Biochemist: The target is an archaeal DUF211 domain-containing protein: MGETTTTVRIRRLVLDVLKPHQPRMDVLAYAVAELAGVNSVNLTRTETDSSTEGIVVTIVGDNLIYKDIENVLRDYGSSIHSVDEVVAGEQIIDSVALPDEEER

The starting nanobody, numbered sequentially like the target, is: QVQLQESGGGLVQPGGSLRLSCAASGFPLSILNMYWVRQAPEKGLEWVSVIYAFEDERYYADSVKGRFTVSRDNAKNTLYLQMNSLKPEDAAQYYCAKFRYAAGELELDVRGQGTQVTVSS

Structure prediction before any mutation:
Amino acid sequence: MGETTTTVRIRRLVLDVLKPHQPRMDVLAYAVAELAGVNSVNLTRTETDSSTEGIVVTIVGDNLIYKDIENVLRDYGSSIHSVDEVVAGEQIIDSVALPDEEER
Amino acid sequence: QVQLQESGGGLVQPGGSLRLSCAASGFPLSILNMYWVRQAPEKGLEWVSVIYAFEDERYYADSVKGRFTVSRDNAKNTLYLQMNSLKPEDAAQYYCAKFRYAAGELELDVRGQGTQVTVSS
Repeated sequence: MGETTTTVRIRRLVLDVLKPHQPRMDVLAYAVAELAGVNSVNLTRTETDSSTEGIVVTIVGDNLIYKDIENVLRDYGSSIHSVDEVVAGEQIIDSVALPDEEER
Repeated sequence: QVQLQESGGGLVQPGGSLRLSCAASGFPLSILNMYWVRQAPEKGLEWVSVIYAFEDERYYADSVKGRFTVSRDNAKNTLYLQMNSLKPEDAAQYYCAKFRYAAGELELDVRGQGTQVTVSS
């Protein structure tokens, strides 16, 4: 039997992001979605000019780490202009598992 | 599932050259930041170079800068490391690798089995 511990984690972020035209939106979305703790990512273009695009990045997950998201965006040439929404909430996590009793 | 396989290692004299290859399967290398790392006997893992998906920007450890060149061929889904002017301290098992961010740190996600580079007179 595992013991349950609760922690408060960041569950949702909405970011206003400036992105170069390359890489494509789907490439950037895959990169963010691969981060641990991310369940889904939405990228929506809000405006575009000759060299950059404004996008809204909506990220939902069980444990969002802002620095990881910022690092991935930077690695792909993008930057966060503002954090427009943050949702924090309780996450129930199991204690250290015993053999045959582990549950996720 | 991504799989990586390194090749091209061998024995070379000081001052010599080798080109390592890293064949990838399971997803395209073009969308990943790809790393070369190495491990000498009884030493920890040492970063050698990275090529970023964004604009193919390339960076190198100071110890190899000017001697090594990382590149990739997206049509062949293959990463390369050209090693020139090899020195005895370059002898190591070389790995290509994919890293990921976790908890604010960059950690090893996937690597191959490695290829051995030996430098001796």

Structural biologist: All structures and effects on binding described here are computed predictions, not laboratory measurements.

Biochemist: What happens with Y52->K, F54->K and Y101->R together in the binder?

Structural biologist: They are predicted to weaken binding greatly. In CDR2, Y52 lies against the target's D75, and F54 against its P20, Q22, P23, Y76 and G77. In CDR3, Y101 covers target residues D68, N71, V72 and D75. With flexible, positive side chains replacing all three rings, the binder has no reliable placement, and the blame cannot be divided among the swaps.

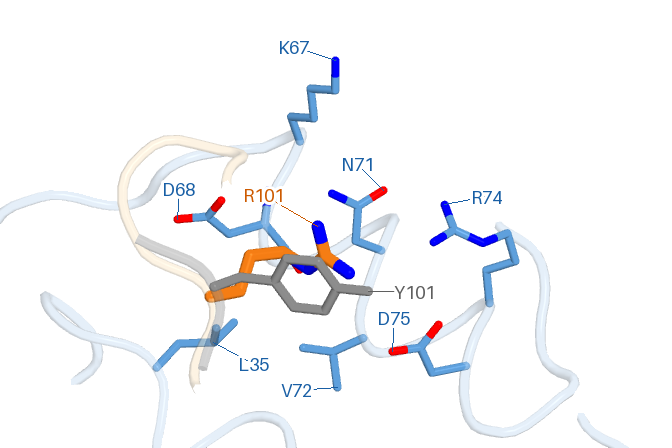
Y101->R overlaid on the earlier pose, with the old side chain gray, the new one orange and target residues, including D68, V72 and D75, blue. Only one of the repeated predictions is pictured each time, with dashes for its possible hydrogen bonds; only those that persist from model to model count as bonds in the text.

Biochemist: And A53->V, in CDR2?

Structural biologist: Binding is predicted to strengthen greatly, and this becomes the working design. Alanine touches only the target's Y76, whereas valine also reaches its P23, probably filling a nonpolar space between them. The gain comes even though binder F54 loses target Q22, and binder N33 trades its hydrogen bond to target D75 for contact with Y76.

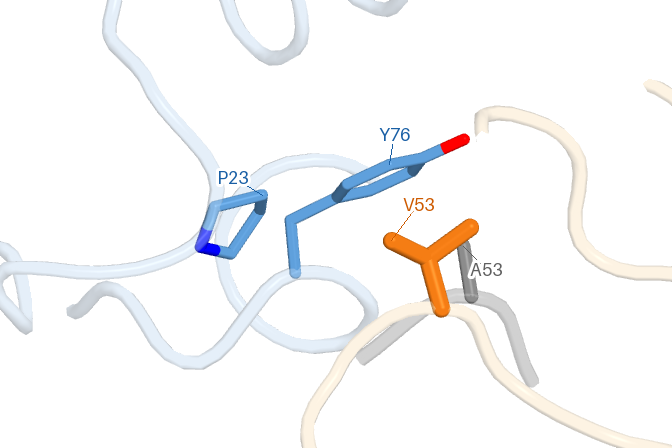
A53->V beside target residues P23 and Y76.

Biochemist: What about F54->S next door?

Structural biologist: The prediction is much weaker binding. Phenylalanine rests against the target's P20, Y76 and G77, a patch that small, polar serine presumably cannot cover. This candidate's placement is too uncertain to describe new contacts.

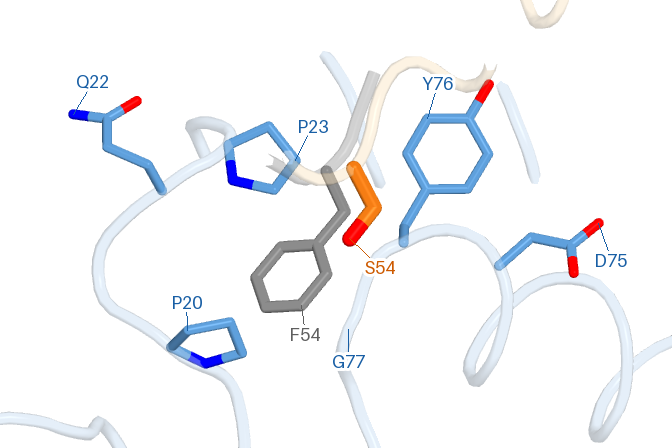
F54->S with target residues P20, Y76 and G77.

Biochemist: How does A103->G in CDR3 fare?

Structural biologist: It is predicted to strengthen binding, and joins V53 in the working design. Both residues hydrogen-bond to the target's D68 through the backbone, so the contacts don't explain the gain. Glycine may let the loop bend more comfortably.

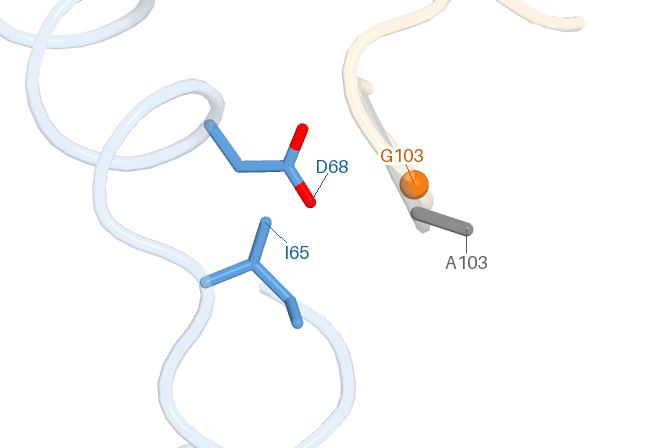
A103->G near target residues I65 and D68.

Biochemist: Suppose the binder takes F54->M.

Structural biologist: That is predicted to weaken binding sharply. Methionine keeps contact with the target's Y76, but leaves its P20 and G77 for Q22 and P23. Being hydrophobic seems insufficient here: a flexible chain lacks the broad, flat face of a ring.

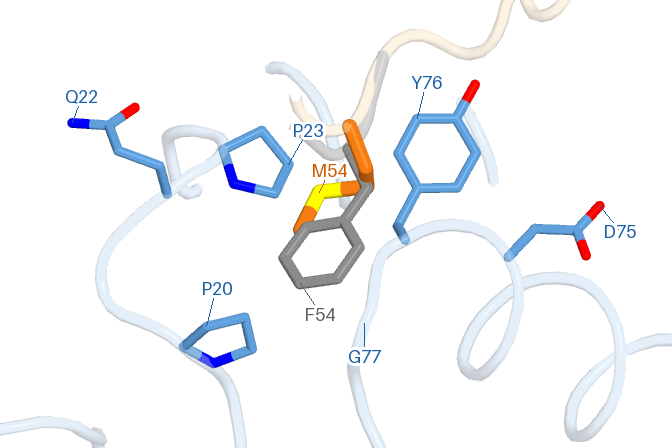
F54->M among target residues P20, Q22, P23, Y76 and G77.

Biochemist: What does Y101->D do in CDR3?

Structural biologist: Predicted binding becomes far weaker. Tyrosine lies along the target helix carrying D68, N71, V72 and D75, and hydrogen-bonds to D75. Aspartate yields no dependable pose, plausibly because it removes the ring and brings negative charge toward two target aspartates.

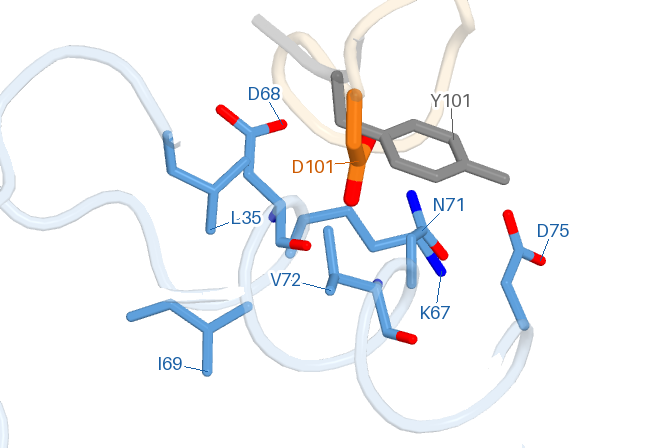
Y101->D overlaid on the earlier pose, with target residues D68, N71, V72 and D75.

Biochemist: And the combination of F54->L, A102->H and G103->R?

Structural biologist: This candidate is predicted to weaken binding severely. Beforehand, binder F54 covers the target's P20, Y76 and G77, while binder A102 grazes target D68 and G103 bonds to it through the backbone. The new arrangement is uncertain. Losing the ring or crowding CDR3 could each matter, but their effects aren't separated.

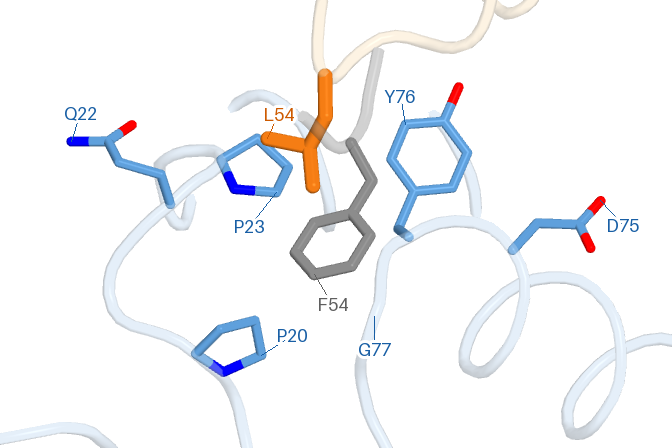
F54->L overlaid on the earlier pose, near target residues P20, Y76 and G77.

Biochemist: What comes of G104->V in CDR3?

Structural biologist: A large weakening of binding is predicted. Glycine makes a backbone hydrogen bond to the target's D68, and with valine no trustworthy binding mode emerges. A branched side chain may crowd the helix or disfavor the loop shape behind that bond.

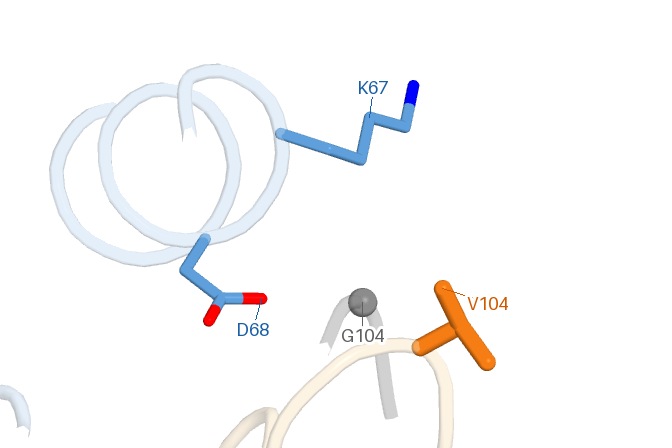
G104->V beside target residues K67 and D68.

Biochemist: Over in CDR1, how about L32->F?

Structural biologist: Predicted binding is essentially unchanged, so the working design keeps leucine. Leucine only brushes the target's E34 and Y76, while phenylalanine sits more fully against E34. However, the binder's D109 now lies near E34 too, and repulsion between those acids might offset the added contact.

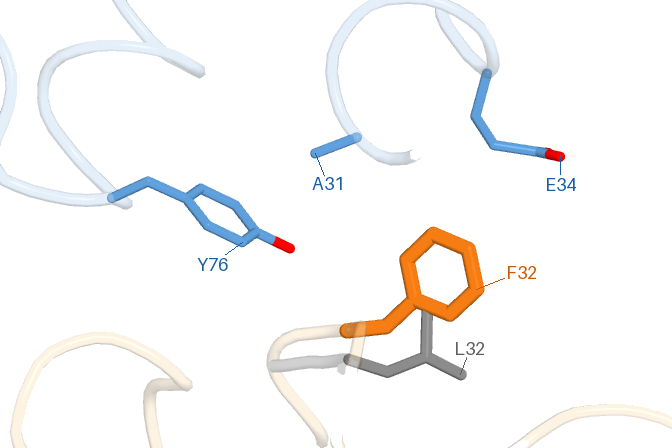
L32->F with target residues A31, E34 and Y76.

Biochemist: What is the effect of G103->K in the binder?

Structural biologist: It is predicted to weaken binding. The backbone hydrogen bond to the target's D68 survives, but lysine gains no salt bridge despite its opposite charge. Since alanine also trails glycine, this position probably benefits from backbone freedom more than from a side chain.

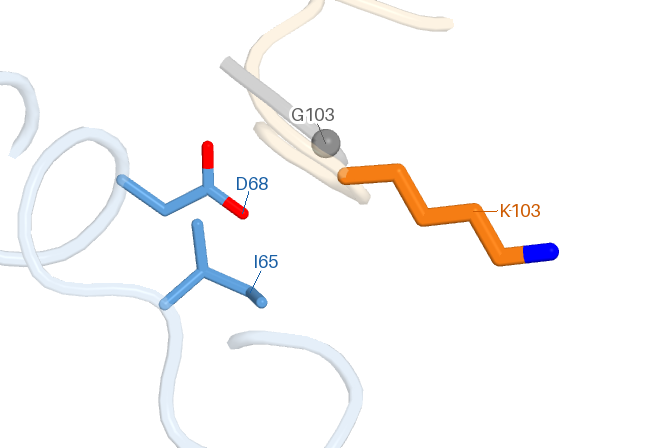
G103->K near target residues I65 and D68.

Biochemist: And G104->S, one position along?

Structural biologist: Binding is expected to weaken greatly. Glycine's backbone bond to target D68 gives way to a complex too uncertain to read. Small, polar serine shares valine's fate, which suggests that the loop needs a geometry or a close fit peculiar to glycine.

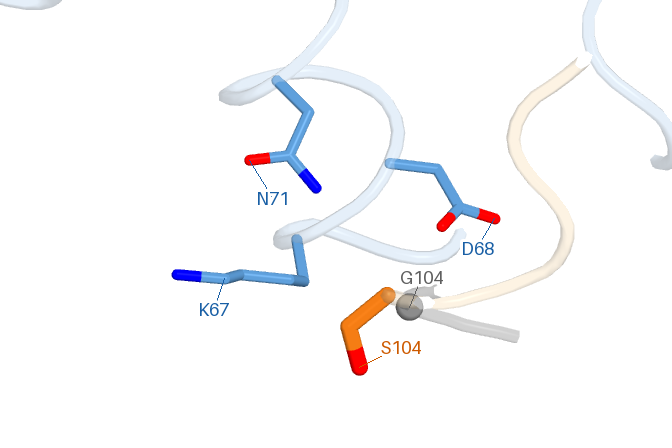
G104->S overlaid on the earlier pose, with target residues K67, D68 and N71.

Biochemist: How does a candidate with N33->F, V53->F and A102->F compare?

Structural biologist: It is predicted to bind far more weakly. Binder residue 33 adds target D75 to its Y76 contact, residue 53 keeps target P23 and Y76, and residue 102 shifts from skimming target D68 to meeting A36. Meanwhile the binder's unchanged F54 loses P20, Y76 and G77. The added bulk may displace that ring, though no single swap can be blamed.

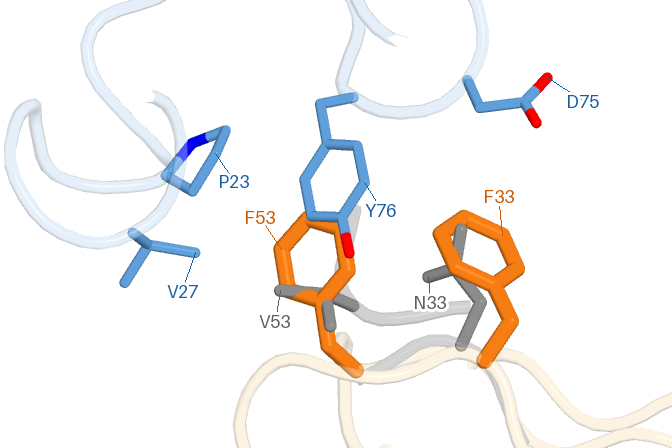
V53->F and N33->F with target residues P23, V27, D75 and Y76.

Biochemist: What about F54->Y in CDR2?

Structural biologist: Binding is predicted to stay about level, and the working design retains phenylalanine. Tyrosine meets the same target residues, P20, Y76 and G77. The shared ring apparently does the work, with the hydroxyl tolerated but adding nothing evident.

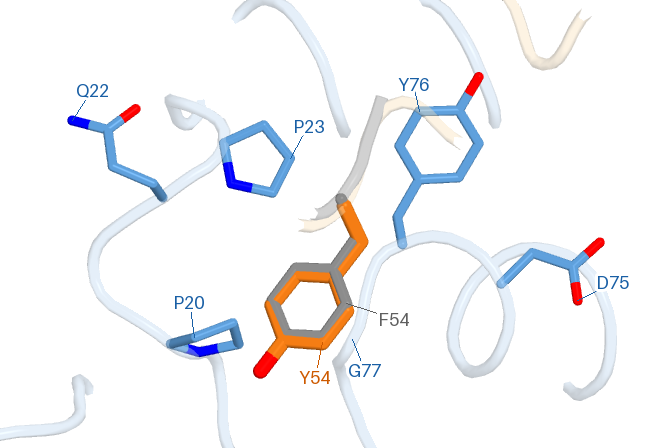
F54->Y beside target residues P20, Y76 and G77.

Biochemist: Take V53->Y, F54->L and E105->Y together.

Structural biologist: They are predicted to weaken binding. Binder Y53 keeps valine's contacts with target P23 and Y76, but L54 loses P20 and Y76 and merely skims the target's R74, D75 and G77. Binder residue 105 hardly reaches target D68 either way. Elsewhere, binder N33 regains its hydrogen bond to D75, while I31 loses target Y30. The missing ring at 54 is a plausible cause, though it isn't isolated.

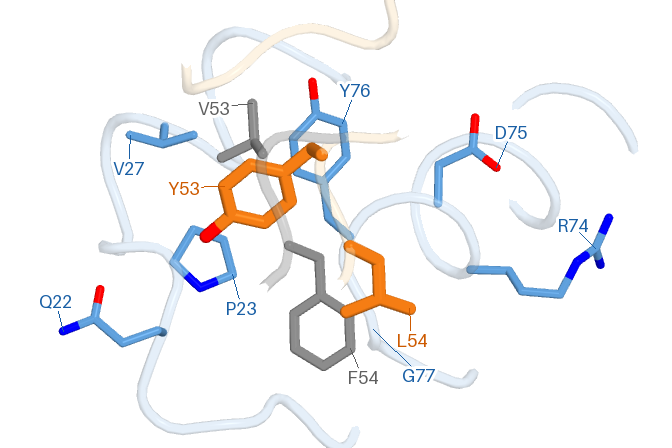
F54->L and V53->Y among target residues P23, R74, D75, Y76 and G77.

Biochemist: How does F54->S fare now that the working design carries G103?

Structural biologist: Again it is predicted to weaken binding greatly. This time the contacts can be read: serine touches the target's Y76 but loses its P20 and G77. That supports the idea that this position needs a ring spanning the patch.

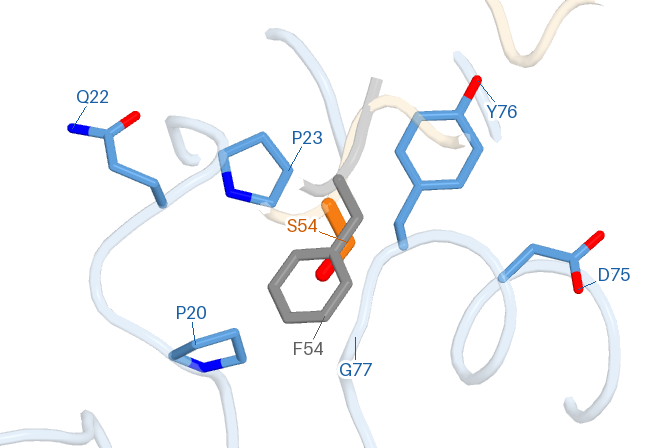
F54->S near target residues P20, Y76 and G77.

Biochemist: And Y101->S in CDR3?

Structural biologist: Much weaker binding is predicted. Tyrosine covers the target helix from D68 to D75, whereas serine leaves the binder without a convincing placement. Serine is neutral and has a hydroxyl, so avoiding repulsion and offering a hydrogen bond seem inadequate without tyrosine's reach and surface.

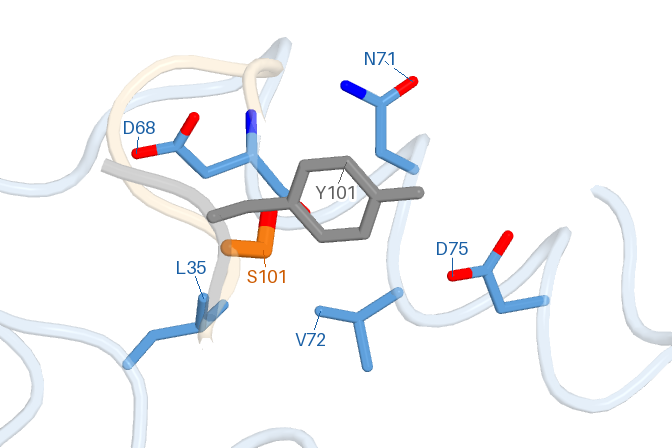
Y101->S overlaid on the earlier pose, with target residues D68, N71, V72 and D75.

Biochemist: What does Y101->R do by itself?

Structural biologist: It is predicted to weaken binding heavily. Arginine keeps contact with the target's N71 and V72 and forms a salt bridge with its D75, but no longer lies against D68. Even complementary charge apparently cannot replace the fit of tyrosine's ring along this helix.

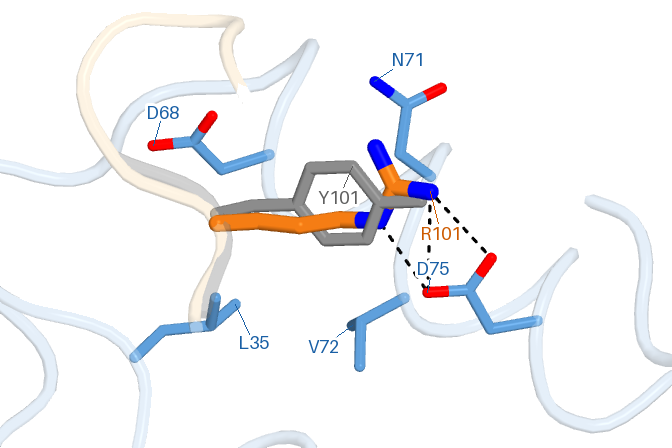
Y101->R beside target residues D68, N71, V72 and D75.

Biochemist: What about I31->Y and L32->F in CDR1, with A102->N in CDR3?

Structural biologist: Together they are predicted to strengthen binding, and all enter the working design. Like isoleucine, binder Y31 contacts target V27 and Y30 and makes a backbone hydrogen bond to Y76. It also leans on target D26 and hydrogen-bonds to R24 and D26. Binder F32 settles against target Y30 and E34, where leucine made only glancing contact with E34 and Y76.

Binder N102 stays peripheral, adding light touches with target A36 and I65 to that with D68, and binder D109 again approaches E34. Since L32->F alone changes little, Y31's new bonds are an appealing explanation, but the swaps may cooperate.

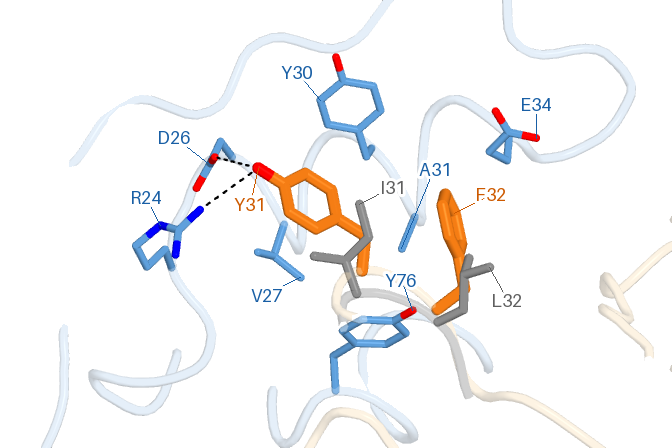
I31->Y and L32->F with target residues R24, D26, V27, Y30 and E34.

Biochemist: Which design comes out best overall?

Structural biologist: The one carrying I31->Y, L32->F, A53->V, A102->N and A103->G, which is predicted to bind far more strongly than the start: QVQLQESGGGLVQPGGSLRLSCAASGFPLSYFNMYWVRQAPEKGLEWVSVIYVFEDERYYADSVKGRFTVSRDNAKNTLYLQMNSLKPEDAAQYYCAKFRYNGGELELDVRGQGTQVTVSS

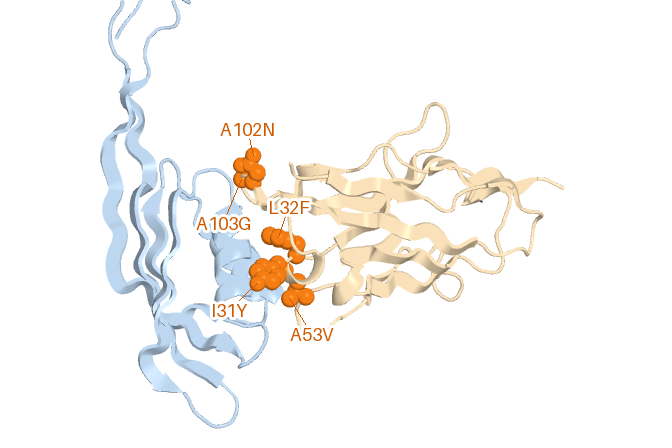
The whole final complex, with the target pale blue, the binder pale orange and side chains that differ from the start as orange spheres.

Biochemist: So what does this target want from a binder?

Structural biologist: The predictions favor two aromatic anchors: phenylalanine or tyrosine at binder position 54, against target P20, Y76 and G77, and tyrosine at 101, along the target helix from D68 to D75. Valine suits position 53, reaching target P23 and Y76, and glycines suit 103 and 104, where the backbone bonds to target D68. Y31 and F32, favored together with N102, extend the binder across target R24 to E34. Binder Y52 meets target D75 and K98 forms a salt bridge with target E34, though neither is varied alone.

The predictions argue against replacing either anchor with a small or flexible side chain, even one offering a salt bridge, against adding side chains at 103 or 104, and against putting bulky rings at 33, 53 and 102 all at once.